Scientist: The target is a DUF302 domain-containing protein from Gammaproteobacteria, and this sequence may be just one domain of it: MEDKNSISEGRWVRKSSNSVKETADRLLARLDAFPEVMRVARLNQQDIAKLSGEEVNPTECLLIQNTTLVGKLLSANLEAGFELPVRVFIWQADDGQVWVRCTDIDHLDSAYQLNGADGAIAAINSLLPDWLDYMVAAS
The binder is a 75-residue miniprotein, and the starting design, our first parent, reads: SKKSDLTDKELVDVIKYLSSLAKEARENPGRKPDVAAKLDEVEAFLKDHNVTPDDTNAYAQIVFQVIRVVKAILQ

Predicted structure:
Amino acid sequence: MEDKNSISEGRWVRKSSNSVKETADRLLARLDAFPEVMRVARLNQQDIAKLSGEEVNPTECLLIQNTTLVGKLLSANLEAGFELPVRVFIWQADDGQVWVRCTDIDHLDSAYQLNGADGAIAAINSLLPDWLDYMVAAS
Amino acid sequence: SKKSDLTDKELVDVIKYLSSLAKEARENPGRKPDVAAKLDEVEAFLKDHNVTPDDTNAYAQIVFQVIRVVKAILQ
């Protein structure tokens, strides 16, 4: 039975073997092999929360945009741009487990009726899981 | 450099096929030698049709990104 208040592993959600920082570092290292991917932002959300006096567990959000793929998504439905760039969210839960969650590209495809966006959805379905696997694998 | 001999539709078909190879190799490690052979055939096909990594066609560039994933899984 699924716990209504918890997250579980799935295609777009992974447990990481690495710290939040290392998990984020590994994503960027993997992206060195994909120069087509624009590294839009890396937000240390723990540090940002601290600016207003809030103590939170380690967490980072990375925004990445594949410049060869994003145009296909937008050409299929410009309103899908609301969901872009792809977000990769990394956080340490209270039990110490580090998690990764990224934009659900299958949901993006169906919700905006992209109809596969001329193969872009298939390509992303190969690229993102590879990057997630790499990020979470033990160093 | 030279434009590819493949249509956009044909390149999309290649992307989908390569994506299925990546899935197969990721989910079935025992199938990696078969996936490697199929990847070699795809790369030969692309070469025969003048599809190169520096092609300005976005679909061709996507093909090579997926190839990099398949190769990484196979290592």
Every structure and every change in binding discussed here is a computational model's prediction; nobody has observed them in an experiment. Take p.Ile15His/p.Arg26Gln/p.Val66Ile first. In the parent, Ile15 on the binder's helix 1 and Val66 on its helix 3 both pack on the target's Ala123, and Arg26, further along helix 1, forms a salt bridge with the target's Asp133. Would you expect these replacements to help the binder engage the target?

Colleague: No, they are predicted to hinder engagement badly, so the parent stays. The model gives no pose reliable enough to show new contacts. One plausible reason is that polar His15 suits the Ala123 surface less well than Ile, but the three replacements can't be separated.

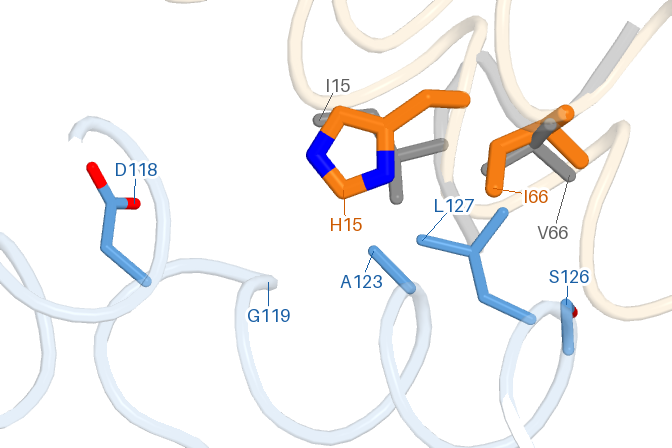
Close-up of p.Ile15His and p.Val66Ile, with the old side chains gray, the new ones orange and target residues Asp118, Gly119, Ala123, Ser126 and Leu127 blue. These views use one predicted model apiece and draw its polar contacts as dashes; the discussion ignores those that don't recur across predictions.

Scientist: Next is p.Ser19Gln, alone. Ser19 sits mid-helix 1, packing on the target's Ala122, and its side chain hydrogen-bonds to the Ala122 backbone and to Ser126. What is Gln likely to do to binding?

Colleague: Likely diminish it, by the prediction, and the parent is kept. No trustworthy pose comes with the variant. Gln is much longer than Ser, so it may be too big for a spot this close to Ala122.

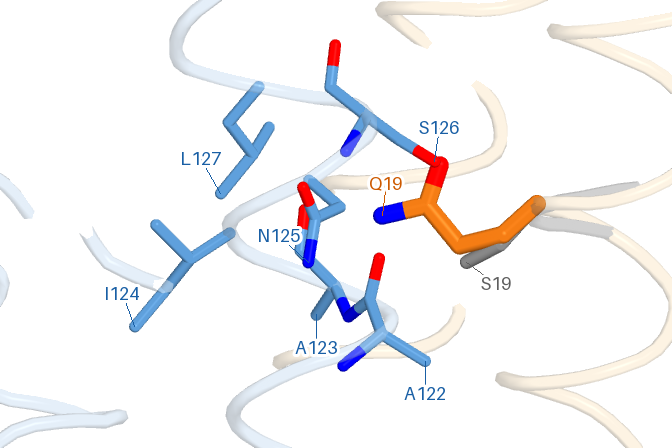
Close-up of p.Ser19Gln laid onto the earlier design's pose, with target residues Ala122, Ala123, Ile124, Asn125, Ser126 and Leu127.

Scientist: What consequence does p.Val12Lys/p.Ile73Val have for binding? Val12, early in helix 1, packs on the target's Asp118; Ile73, near the end of helix 3, has no steady contact with the target.

Colleague: Binding is predicted to become weaker, and the parent holds its place. The new side chains can't be placed with confidence. Lys beside Asp118 would bring opposite charges together, so the loss isn't explained by charge, and the pair leaves open which replacement matters.

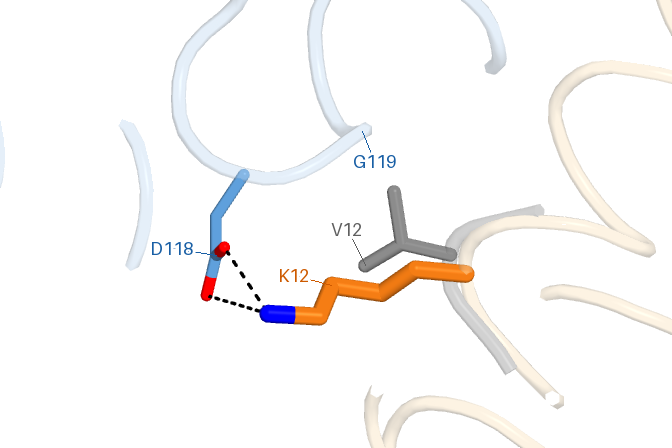
Close-up of p.Val12Lys, with target residues Asp118 and Gly119.

Scientist: Where does p.Lys16Glu/p.Ile62Val/p.Val66His land relative to the parent? Lys16 on helix 1 only grazes the target's Gly119 and Ala122. On helix 3, Ile62 packs on Thr68 and Leu69, and Val66 on Ala123.

Colleague: Far below it, according to the model, so nothing is carried forward. Again there is no dependable pose to read. Polar His in place of greasy Val against Ala123 may be part of the problem, though the other two replacements could contribute.

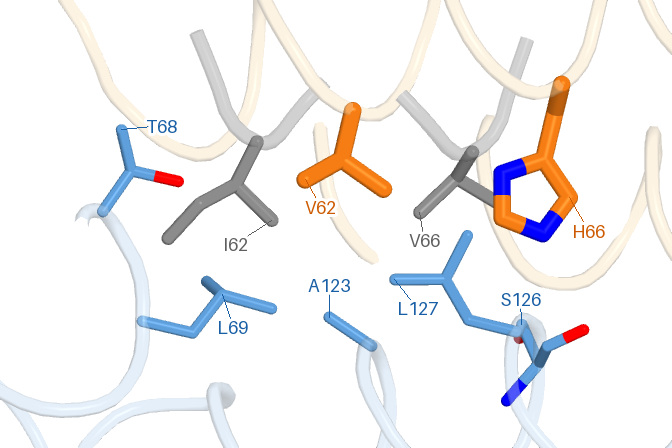
Close-up of p.Ile62Val and p.Val66His, with target residues Thr68, Leu69, Ala123, Ser126 and Leu127.

Scientist: Now p.Arg26Gly/p.Ile62Val/p.Arg68Leu. Arg26 pairs with the target's Asp133, and Ile62 packs on Thr68 and Leu69. Arg68, on helix 3, packs on Phe34, forms a salt bridge with Glu36 and hydrogen-bonds through its side chain to the Ala33 backbone. Would you expect this design to engage the target better?

Colleague: No, engagement is predicted to suffer greatly, and the parent is unchanged. The interface can't be modelled reliably. Two positive side chains that pair with target acids are gone, which probably costs something, but the share of each replacement is unknown.

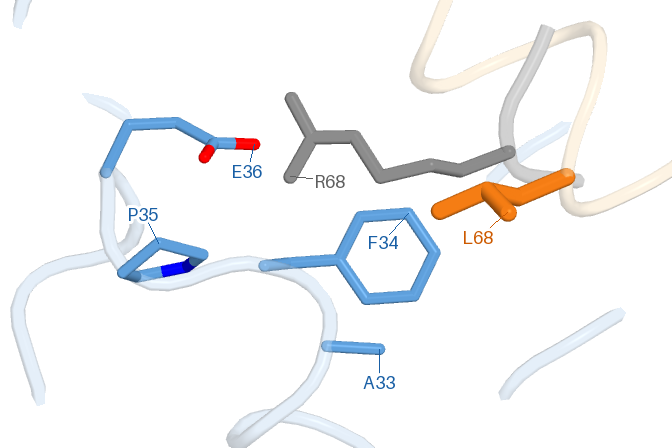
Close-up of p.Arg68Leu, with target residues Ala33, Phe34, Pro35 and Glu36.

Scientist: What is p.Lys16Arg/p.Ser19Arg likely to do? Lys16 just skims Gly119 and Ala122, while Ser19 packs on Ala122 and hydrogen-bonds to its backbone and to Ser126.

Colleague: Likely diminish binding, with a large predicted drop; the parent remains. No settled pose emerges. Arg19 is far bulkier than Ser, so crowding near Ala122 is a fair inference, with Lys16Arg an untested partner.

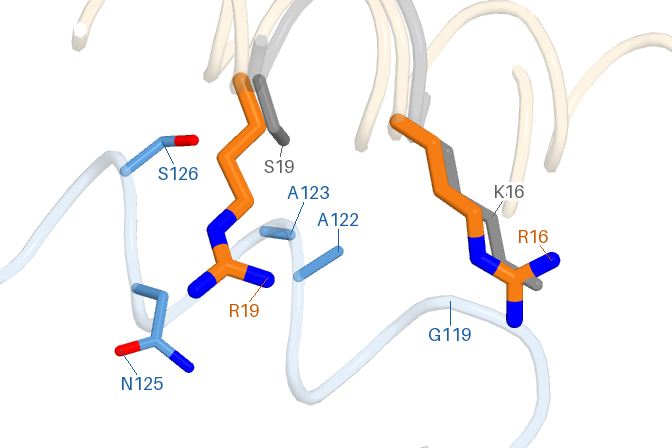
Close-up of p.Ser19Arg and p.Lys16Arg, with target residues Gly119, Ala122, Ala123, Asn125 and Ser126.

Scientist: What consequence does p.Gln65Ile have? Gln65, in the middle of helix 3, packs on the target's Glu36 and hydrogen-bonds to Asn66 and Thr68.

Colleague: Binding is predicted to become stronger, and this design becomes the parent. Ile65 gives up both hydrogen bonds, still packs on Glu36 and adds Leu127. Since this is the only replacement, the gain belongs to it, probably because a greasy side chain suits Leu127. Elsewhere, Ser19 lets go of Ser126 but keeps Ala122.

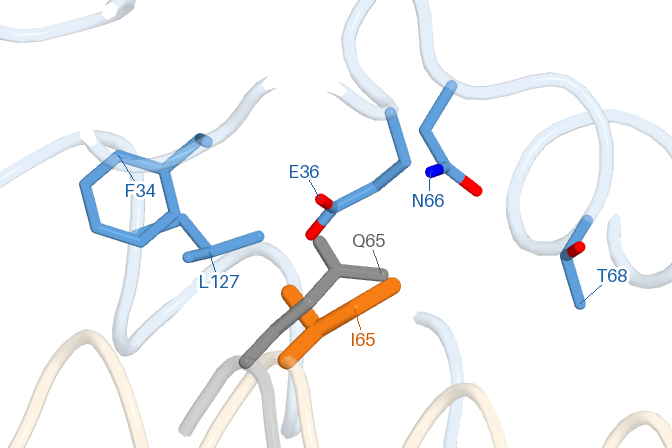
Close-up of p.Gln65Ile, with target residues Phe34, Glu36, Asn66, Thr68 and Leu127.

Scientist: On that new parent, where does p.Ser19Ala/p.Ala72Leu land? Ser19 still packs on Ala122 and hydrogen-bonds to its backbone. Ala72, near the end of helix 3, reaches the target's Arg30 only through a hydrogen bond from its own backbone.

Colleague: Above it, by the prediction, so both replacements are carried forward. Ala19 keeps the packing on Ala122 without the hydrogen bond, and Leu72 now packs on Arg30 and Phe34. The larger greasy side chain at 72 may well help, but this design alone can't divide the credit.

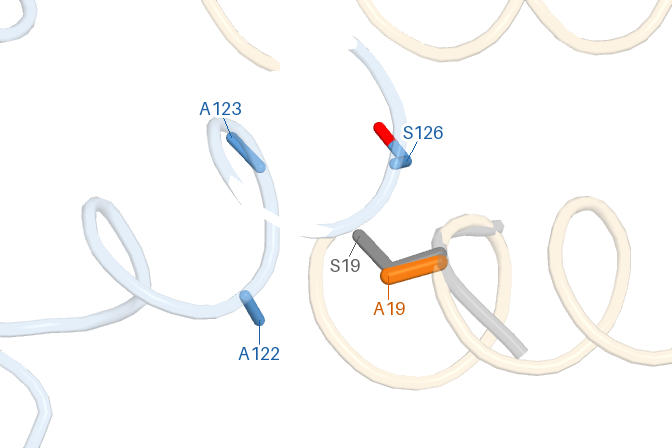
Close-up of p.Ser19Ala, with target residues Ala122, Ala123 and Ser126.

Scientist: Back to Val12, which still packs on Asp118. Would you expect p.Val12His to help the binder engage the target?

Colleague: No, it is predicted to hinder engagement, and the parent stands. His12 keeps the packing on Asp118 and even gains a hydrogen bond to the Gly119 backbone. These contacts don't explain the loss.

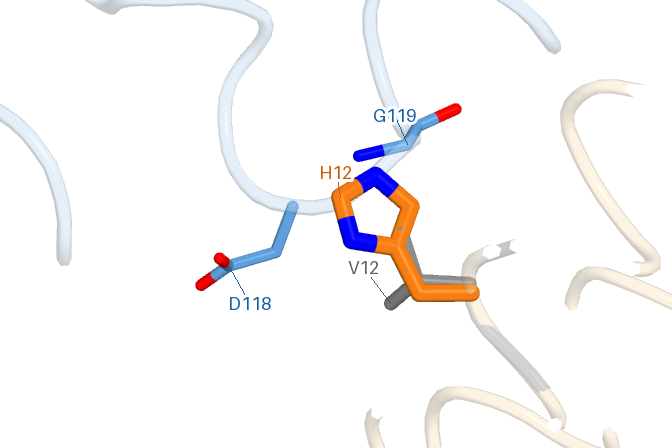
Close-up of p.Val12His, with target residues Asp118 and Gly119.

Scientist: What is p.Lys16Asn/p.Arg26Thr/p.Val69Leu likely to do to binding? Lys16 still makes only glancing contact with Gly119 and Ala122. Arg26 now packs on Pro129, close to the like-charged Arg11 of the target. Val69, on helix 3, packs on Phe34, Ser126, Leu127 and Asp130.

Colleague: Likely diminish it, and by a lot in the model, so the parent is retained. Leu69 touches the same four residues as Val did, and Asn16 does no more than Lys. Thr26 has no steady contact at all, so the loss of Arg26's longer side chain is a reasonable suspect, not a proven one.

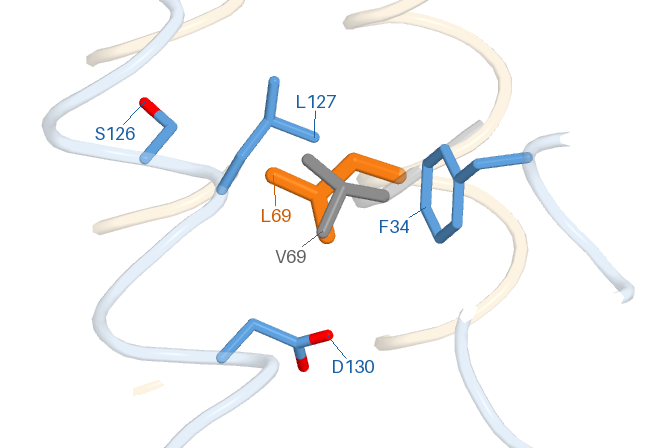
Close-up of p.Val69Leu, with target residues Phe34, Ser126, Leu127 and Asp130.

Scientist: And p.Arg26Met/p.Tyr59Phe/p.Val69Tyr, what consequence does that have? Arg26 and Val69 make the contacts you just described, and Tyr59, at the start of helix 3's contact face, packs on and hydrogen-bonds to the target's Lys72 and Asp118.

Colleague: Binding is predicted to become much weaker, and the parent is kept. The pose is too uncertain to interpret. Phe59 has no hydroxyl with which to keep Tyr's hydrogen bonds, which may matter, but three replacements together hide the main cause.

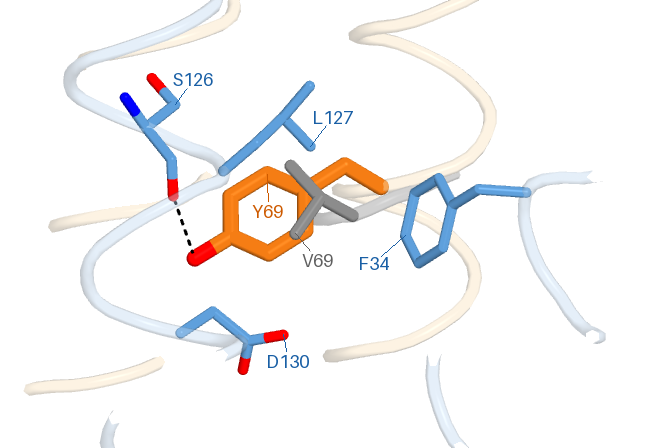
Close-up of p.Val69Tyr, with target residues Phe34, Ser126, Leu127 and Asp130.

Scientist: Where does p.Arg68Trp land relative to the parent? Arg68 still packs on Phe34, bridges to Glu36 and hydrogen-bonds to the Ala33 backbone.

Colleague: Below it, in the model's estimate, so Arg68 stays. Trp68 packs on Phe34 and Pro35, but the salt bridge and the hydrogen bond disappear. Aromatic contact apparently doesn't make up for losing the positive charge next to Glu36.

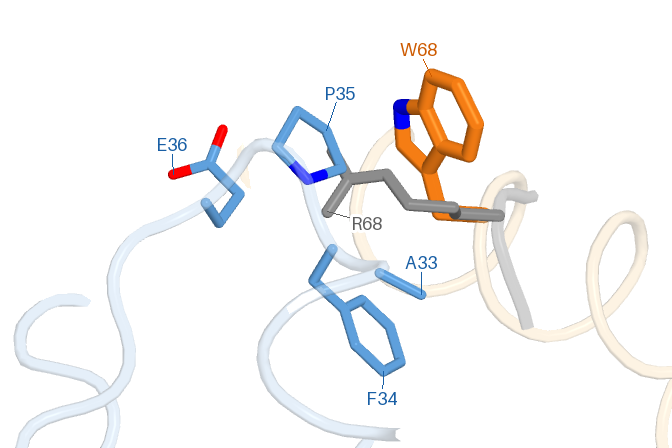
Close-up of p.Arg68Trp, with target residues Ala33, Phe34, Pro35 and Glu36.

Scientist: Would you expect p.Leu72Asn to help? Leu72 packs on Arg30 and Phe34.

Colleague: No, it is predicted to hinder engagement severely, and the parent keeps Leu72. Asn72 holds on to Arg30 but loses Phe34. Arg26 regains its salt bridge with Asp133, yet that doesn't rescue the design. Asn is smaller and polar, so it probably can't replace Leu's greasy contact with Phe34.

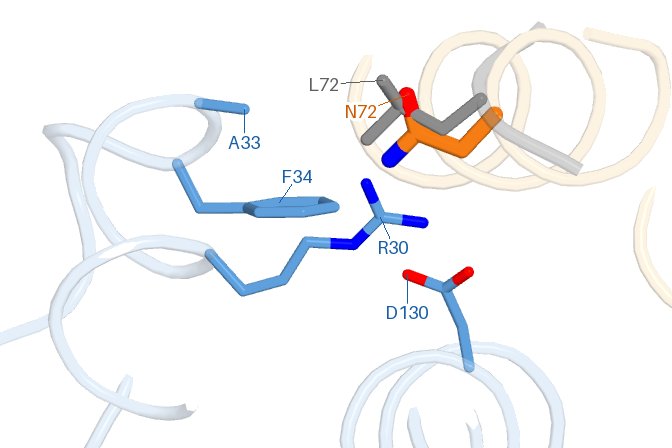
Close-up of p.Leu72Asn, with target residues Arg30, Ala33, Phe34 and Asp130.

Scientist: What is p.Arg68Gln/p.Leu72Glu likely to do, given that Arg68 holds Phe34, Glu36 and the Ala33 backbone, and Leu72 covers Arg30 and Phe34?

Colleague: Likely diminish binding, with a large predicted loss; the parent survives. Glu72 does form a salt bridge with Arg30 and packs on Arg30, Ala33 and Phe34. Gln68 keeps only Phe34. Without a positive charge, it can't pair with Glu36, which may outweigh the new bridge, though the two replacements aren't separated.

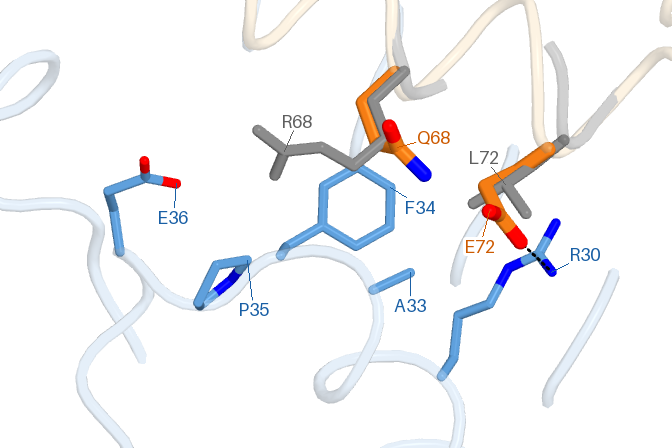
Close-up of p.Leu72Glu and p.Arg68Gln, with target residues Arg30, Ala33, Phe34, Pro35 and Glu36.

Scientist: What consequence does p.Val69Tyr have on its own? Val69 is still packed on Phe34, Ser126, Leu127 and Asp130.

Colleague: Binding is again predicted to become much weaker, so Val69 stays. The model offers no pose to rely on. This replacement is damaging by itself, then, perhaps because bulky, aromatic Tyr doesn't fit where compact Val does.

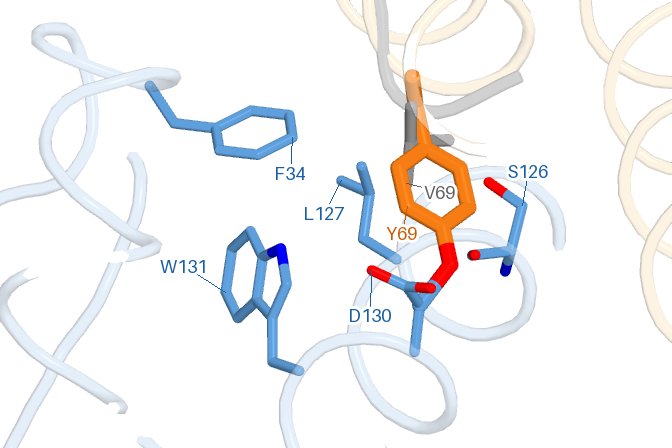
Close-up of p.Val69Tyr, with target residues Phe34, Ser126, Leu127, Asp130 and Trp131.

Scientist: Where does p.Lys23Glu/p.Glu27Leu/p.Tyr59Glu land? Lys23 and Glu27, both on helix 1, have no steady contact with the target, while Tyr59 packs on and hydrogen-bonds to Lys72 and Asp118.

Colleague: Above the parent, by the prediction, and all three replacements are carried forward. Glu23 forms a salt bridge with Arg11, and Glu59 forms one with Lys72 while giving up Asp118. Lys16 now bridges to Asp118, and Leu27 still touches nothing steadily. Acids facing basic target residues are the likely benefit, but the credit can't be split.

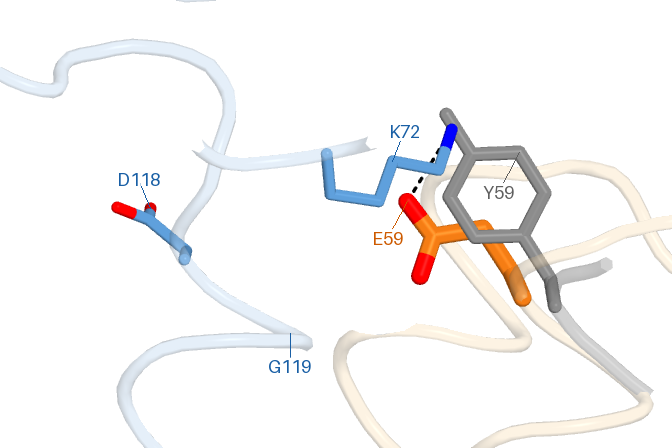
Close-up of p.Tyr59Glu, with target residues Lys72, Asp118 and Gly119.

Scientist: Which design is the best overall, then?

Colleague: This last one. It carries p.Ser19Ala, p.Lys23Glu, p.Glu27Leu, p.Tyr59Glu, p.Gln65Ile and p.Ala72Leu, and it is predicted to bind far better than the starting design: SKKSDLTDKELVDVIKYLASLAEEARLNPGRKPDVAAKLDEVEAFLKDHNVTPDDTNAEAQIVFIVIRVVKLILQ

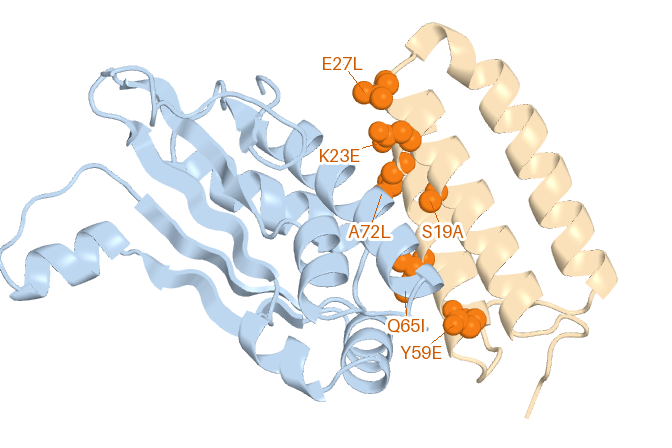
The whole final complex, with the target pale blue, the binder pale orange and the side chains that differ from the start shown as orange spheres.

Scientist: So what does this target want from a binder?

Colleague: The predictions favor two binder helices with a greasy core and charged residues around it. On helix 3, they favor Ile65 against Leu127, a gain seen in isolation, and Leu72 against Arg30 and Phe34, where Asn alone costs a lot. Val69 should stay compact, since Tyr alone is very damaging. Ile62 and Val66 look worth keeping against Thr68, Leu69 and Ala123, though their replacements were only tried in groups.

On helix 1, position 19 wants something small beside Ala122: Gln alone hurts, Arg hurts in a pair, and Ala appears in a favored pair. Val12 is best left alone, although the contacts don't say why. Ile15 belongs with the greasy residues too, on weaker, grouped evidence.

For charge, Arg68 is the clearest case. It pairs with Glu36, and Trp, Leu and Gln all accompany losses, with Trp tested alone. Arg26 near Asp133 and Lys16 near Asp118 also look useful, while Glu23 and Glu59 suit Arg11 and Lys72, all with the doubt that comes from grouped replacements.

What to avoid is bulk at 19 or 69, a polar side chain at 72, and trading Arg68 for a side chain that can't pair with Glu36. A new hydrogen bond or salt bridge is no guarantee either: His12 and Glu72 each gain one in designs predicted to bind worse.